Client: A lone phenylalanine sits in the helical site on my target, the lichenan-specific phosphotransferase enzyme IIA component from the Terrabacteria group. What does a nanobody need to fit there?

The target is: MAEEESMELISFGIVASAGQARSLAMEAIAQAREGDIEGARKTLEESREVGLQAHDEQTKLLSREASGDHVPVDVLLVHAQDHLMTSMLCQDLAEEIIALHERIAAK

The starting nanobody is: QVQLVESGGGLVQPGGSLRLSCAASGFTFGYYWINWVRQPPGKGLEWVSGIFVELNYITYADSVEGRFTIIRDNDKKMVYLQMTSLKTEDTAVYYCAREKPGSQFGSGRSFRVEGQGTQVTVSS

Backbone model:
């Protein structure tokens, strides 16, 4: 009961932070598309800062496992891991897309 | 750009009903708490209800629970506030507000009002 509630909150936090990081990365791309490269990089920086929250929660789970406190896995946690991985990929691609728009804007 | 546009306010008698709409754009609203907040005449902001769309978490202030229902429409990217059994105390400007990015885990109510709001007036 207490363990199940704690895992739900952890998974929820990962979904929220990772999802928000992804949303900010997409906003950064949109800014770059409109020519606002400086704004795009600031927004991507915010995305990475928010994404670190999801990483920190994941690190807590790894630390629990390493200390012998097995972490139960359910569908919500799997869903949270999917958001974490896809948000990280989105951030990396957004950085490349912003760089492309910067090259285009320079000419 | 991030936008939340409120509509649906009006003048209604006590006991009446009204549906407010919040049109969201410029972000993936499923990953943020979307809140209804209100500002009664001469008072500060009062939280009313919130939804975290991705996980379908819904919460209400005690003062409106049982009378107000928050509803989402993913296809239209809309959040609604269905209000029933309205009281004169519900008179306020109602705002739809998004959770600030990077809010503390589980806080949900760290938000900034961005729109002009929609006026709800409940009077005889």

Consultant: Every structure and mutation effect here comes from computation, with nothing measured. Numbering runs sequentially along each chain and follows no antibody scheme. Each mutant is compared with the working design, the best nanobody so far.

Client: What does P101R do in the nanobody's third binding loop, CDR3?

Consultant: It is predicted to be harmful. Arginine replaces a rigid proline with a long, positive side chain. Neither the start nor this mutant has a reliable placement on the target, so contacts cannot explain the loss.

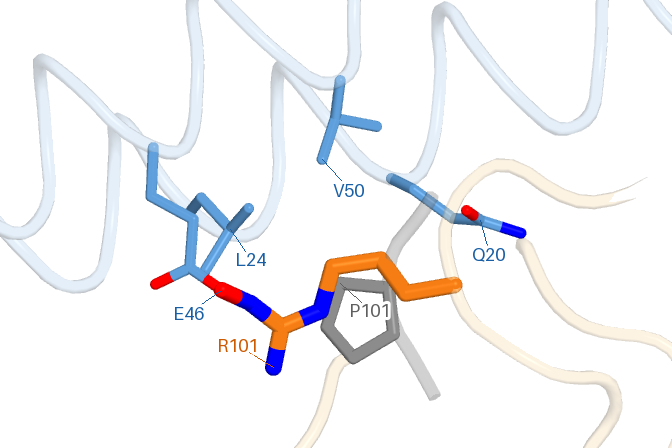
P101R is shown with the old side chain gray, the new one orange, and target Q20, L24, E46 and V50 blue. Throughout, dashed lines are the polar contacts of just the one model drawn; the description keeps to bonds found in a majority of the models.

Client: And G102S, next door?

Consultant: The calculation disfavors it. Serine adds a small polar group and restricts the backbone, but with both placements uncertain, the cause stays open.

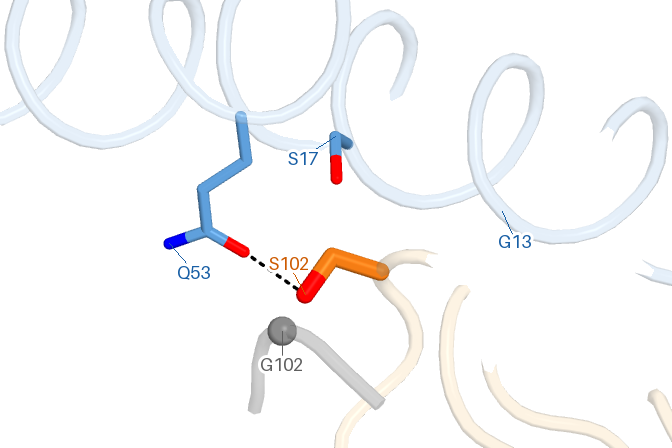
G102S appears near target G13, S17 and Q53, with the old binder laid onto the new pose.

Client: How about F52S, in CDR2?

Consultant: It is predicted to impair binding. Losing the ring may remove useful nonpolar surface, though neither version docks clearly enough to tell.

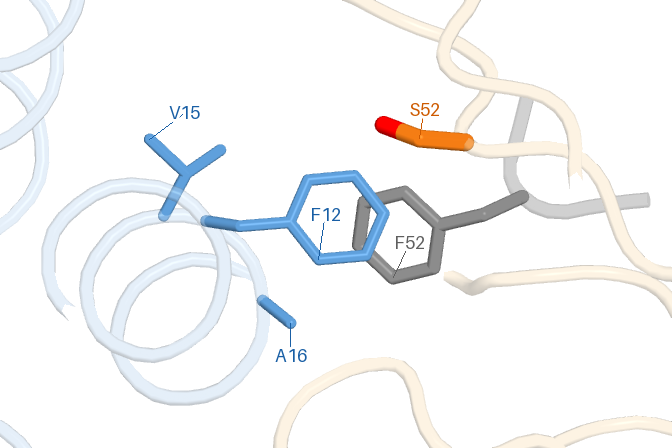
F52S is shown with target F12, V15 and A16.

Client: What about Y32F, in CDR1?

Consultant: It is predicted to be harmless, with no clear gain, so tyrosine stays. The mutant does take a definite position, with its ring against target Q20 and S23. The hydroxyl appears dispensable in this background.

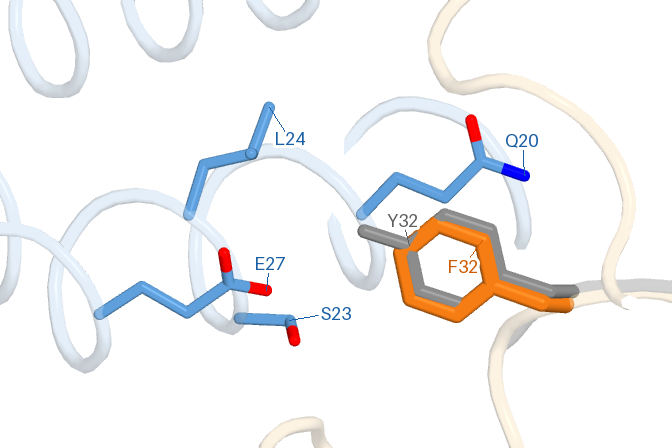
Y32F is shown with target Q20, S23, L24 and E27.

Client: How does F52Y fare?

Consultant: It is a predicted loss. The ring survives and gains a hydroxyl, which suggests that being aromatic is not enough here. There are no dependable contacts to compare.

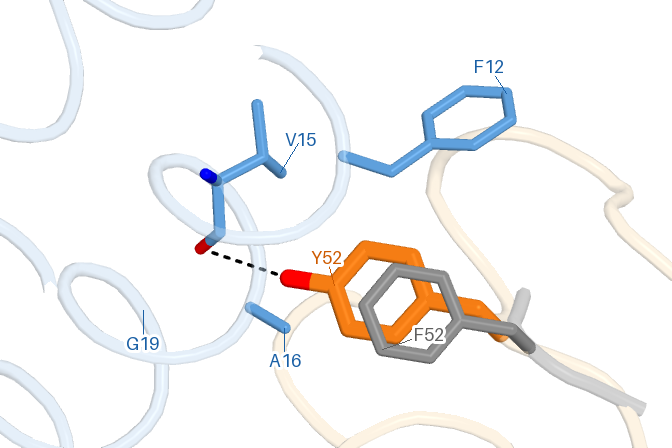
F52Y appears beside target F12, V15, A16 and G19.

Client: And E54D, also in CDR2?

Consultant: It is disfavored. Aspartate keeps the charge on a shorter side chain, so reach might matter, but the docking remains unresolved.

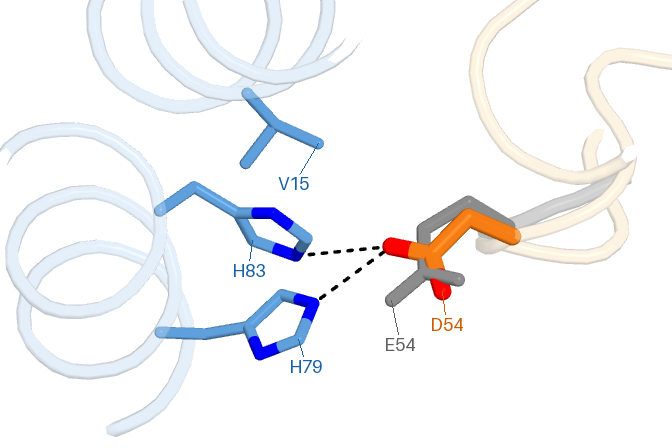
E54D is shown with target V15, H79 and H83.

Client: What happens with T28D, in CDR1?

Consultant: It is predicted to be harmful. An acid replaces a neutral, branched side chain, and neither model is certain enough to show why that costs anything.

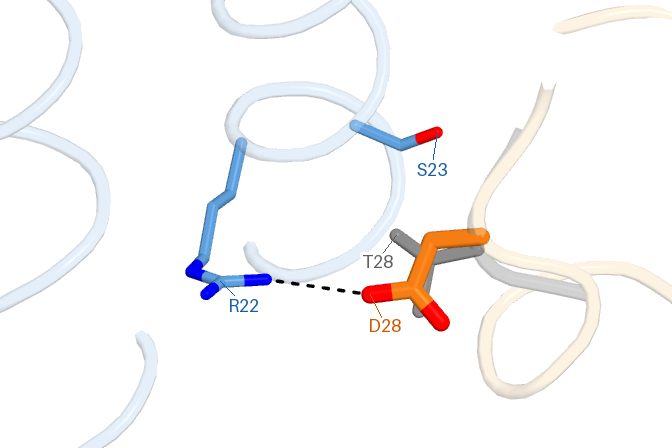
T28D appears beside target R22 and S23.

Client: What about G102D?

Consultant: It is predicted to impair binding, again with no trustworthy contacts. Like serine, aspartate may restrict the starting loop unhelpfully.

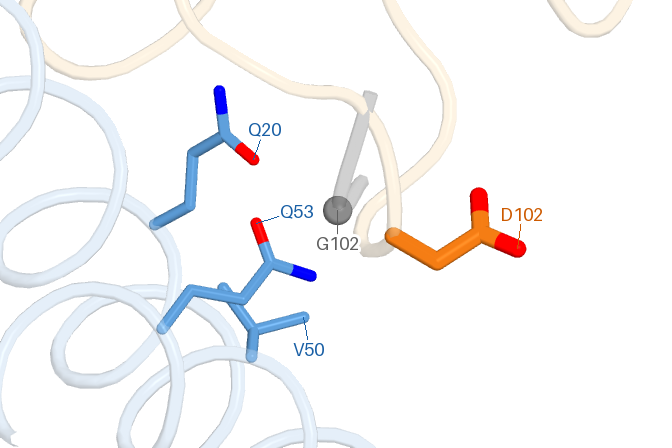
G102D is shown with target Q20, V50 and Q53.

Client: And E54Q?

Consultant: The calculation disfavors it. Glutamine keeps the length and drops the charge. Taken with E54D, this suggests that both properties matter, although no settled pose backs that inference.

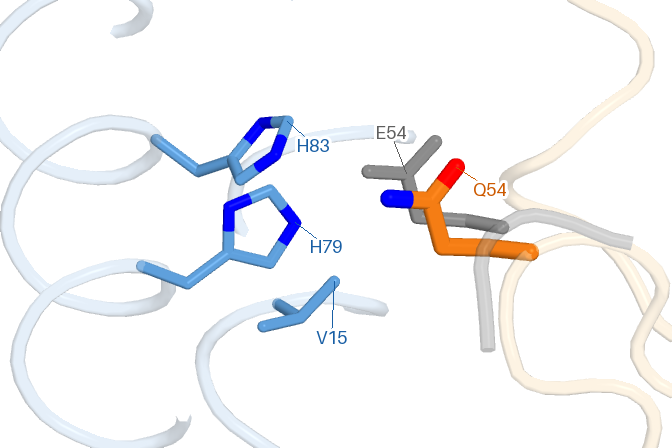
E54Q appears with target V15, H79 and H83.

Client: How does T28G fare?

Consultant: It is predicted to improve binding, and this mutant becomes the working design. The previously uncertain complex now has a defined arrangement, with the backbone of G28 hydrogen-bonded to target S23. Glycine may permit a close approach or a backbone turn that threonine and aspartate hinder.

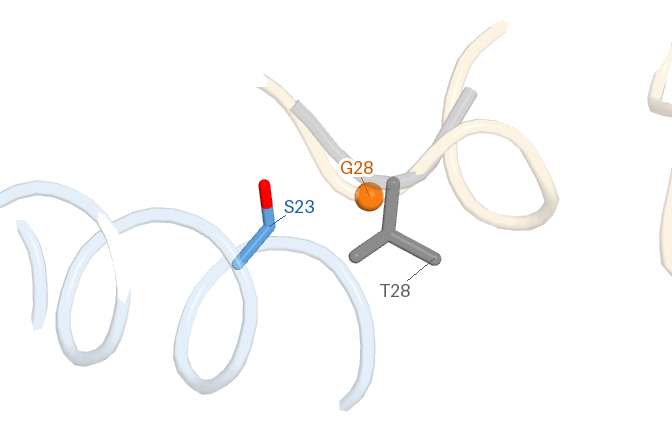
T28G is shown beside target S23.

Client: What does Y32T do on that background?

Consultant: It brings a large predicted loss. Y32 rests against target Q20 and S23, whereas the mutant has no reliable placement. Since phenylalanine is tolerated in the starting design, the ring probably supplies packing that short threonine cannot.

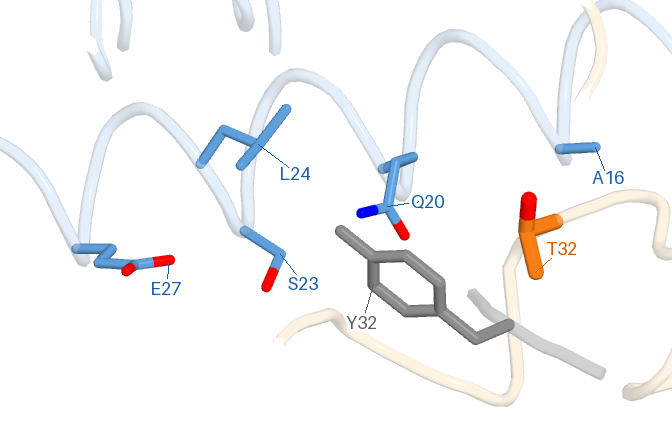
Y32T appears with target A16, Q20, S23, L24 and E27.

Client: And G26P, at the start of CDR1?

Consultant: It is strongly disfavored. G26 only grazes target E27, yet proline leaves the whole docking uncertain. So slight a contact hardly explains that, and proline's constrained backbone may instead distort the loop.

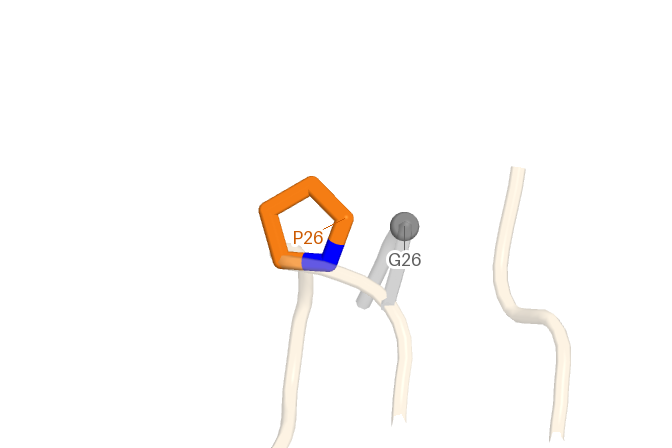
G26P is laid onto the earlier design's pose, with no target residue close enough to draw.

Client: What about W33V, further along that loop?

Consultant: It is predicted to be harmful. W33 lies against the target's phenylalanine, F12, and with valine no clear pose emerges. A small branched side chain probably cannot replace tryptophan's broad face.

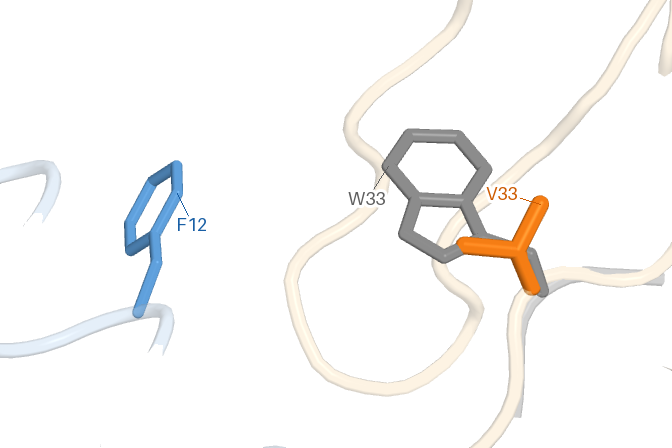
W33V is shown beside target F12.

Client: How about F27W?

Consultant: It is predicted to impair binding severely. F27 just brushes target S23 and E27, and the mutant cannot be placed with confidence. This position often supports CDR1 from within, so the larger ring may disturb the loop's shape.

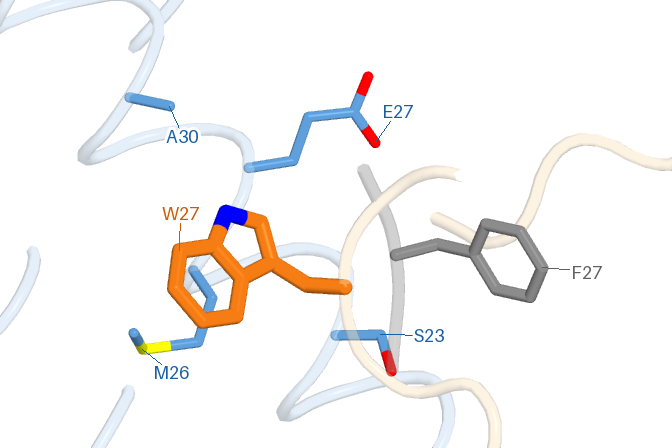
F27W appears with target S23, M26, E27 and A30.

Client: And R112D, in CDR3?

Consultant: It is predicted to be helpful and joins T28G in the working design. Neither residue keeps a consistent contact with the target, and binder P101 loses its packing against target E46, so contacts do not explain the gain. The target is acidic overall, and replacing a positive charge with a negative one may act through the loop's own conformation.

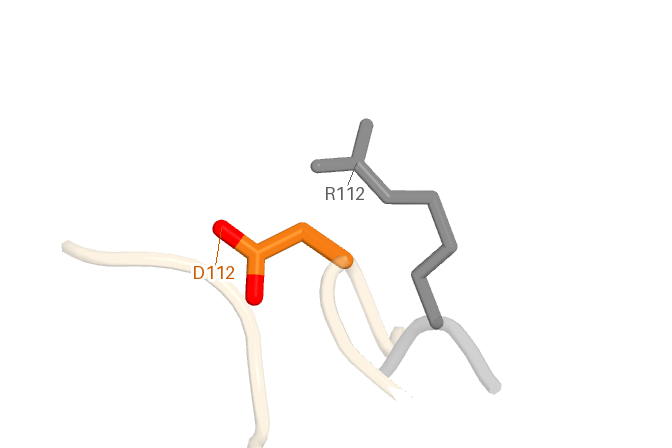
R112D is shown with no target residue near enough to draw.

Client: What does F52V do?

Consultant: The calculation strongly disfavors it. F52 covers a nonpolar patch formed by target F12, V15 and A16, and with valine the defined pose disappears. Serine and valine are plausibly too small for this patch, while tyrosine's hydroxyl may crowd it or be costly to bury.

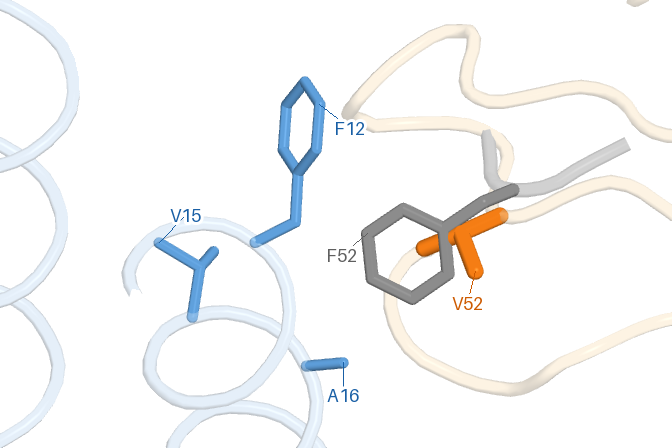
F52V appears beside target F12, V15 and A16.

Client: How about S110D, in CDR3?

Consultant: It is a predicted gain and is carried forward. Neither serine nor aspartate holds a steady contact with the target. Elsewhere, target Q53 trades its hydrogen bond with binder Q104 for one with the backbone of G102. That hints at a rearranged loop, without establishing the cause of the gain.

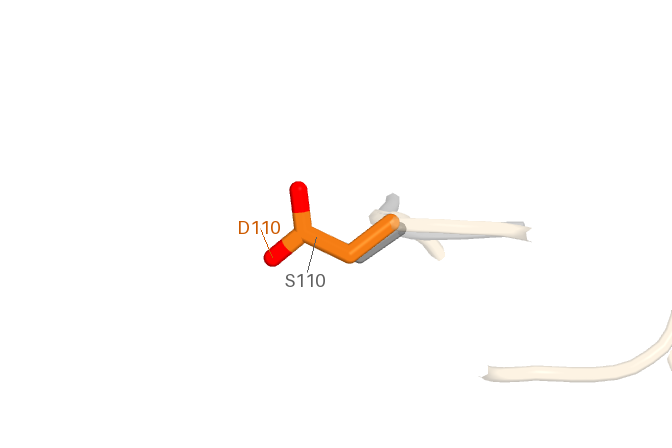
S110D is shown with no target residue within drawing range.

Client: And G102L?

Consultant: It is predicted to be neutral, so glycine stays. The backbone of G102 hydrogen-bonds to target Q20 and Q53. Leucine keeps the bond to Q20, loses the one to Q53, and nestles against target V50 and Q53.

Other contacts shift too. Binder E54 gains a hydrogen bond to target H83, while binder Q104 gains packing with F12 and a bond to Q20 but loses its bond to the G13 backbone. Binder P101 leaves target L24, and the S103 backbone releases target Q20. These changes appear to cancel. Leucine may earn its place through nonpolar packing that serine and aspartate lack, though those mutants have a different background.

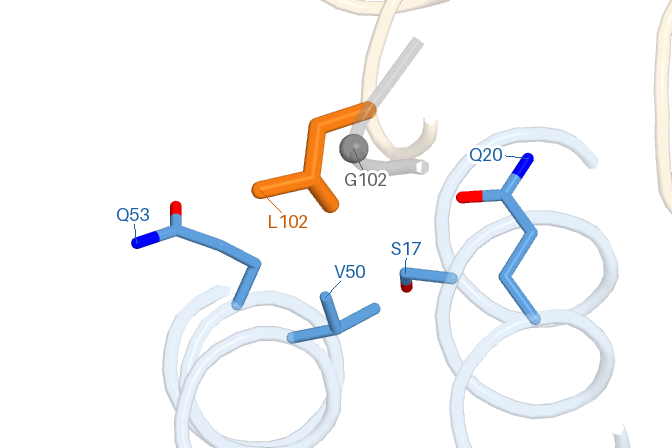
G102L appears with target S17, Q20, V50 and Q53.

Client: Which design comes out best overall?

Consultant: T28G/S110D/R112D is strongly favored over the start, and its predicted interface is moderately confident.

Its sequence is: QVQLVESGGGLVQPGGSLRLSCAASGFGFGYYWINWVRQPPGKGLEWVSGIFVELNYITYADSVEGRFTIIRDNDKKMVYLQMTSLKTEDTAVYYCAREKPGSQFGSGRDFDVEGQGTQVTVSS

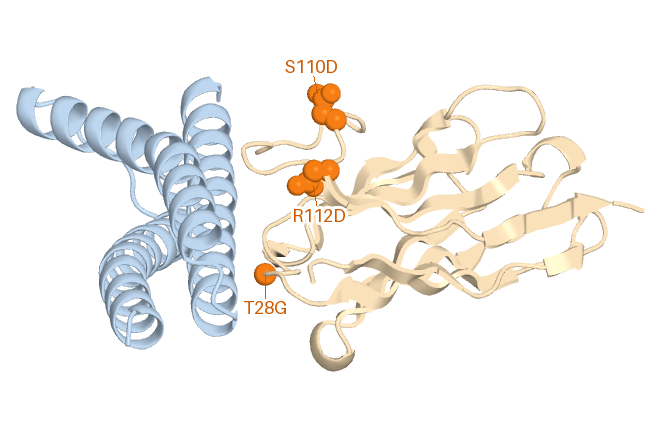
The whole final complex shows the target in pale blue, the binder in pale orange, and side chains differing from the start as orange spheres.

Client: So what does this target want from a binder?

Consultant: The predictions favor aromatic and nonpolar side chains around target F12, supplied by binder W33, F52, L55, Y57 and F105. Phenylalanine is preferred at 52, where it also covers target V15 and A16, and tryptophan is preferred to valine at 33. Further along the helix, binder Y31 and Y32 lie against target Q20, and position 32 appears to need a ring. Positions 31, 55, 57 and 105 are supported by modelled contacts alone.

Polar contacts complete the interface. Glutamate is favored at binder position 54, where it hydrogen-bonds to target H79, and glycine at 28, whose backbone meets target S23. In CDR3, the backbones of G102 and S103 engage target Q20, while Q104 bonds to target G13 and S17. Aspartate is favored at binder positions 110 and 112, apparently indirectly.

The calculation argues against shrinking the binder's aromatic side chains at 32, 33 and 52, adding a hydroxyl to F52, or shortening or neutralizing E54. It also disfavors proline at 26, tryptophan at 27 and, in the starting background, aspartate at 28, arginine at 101, and serine or aspartate at 102. Residues that scarcely meet the target can still matter greatly, probably by shaping the loops that do.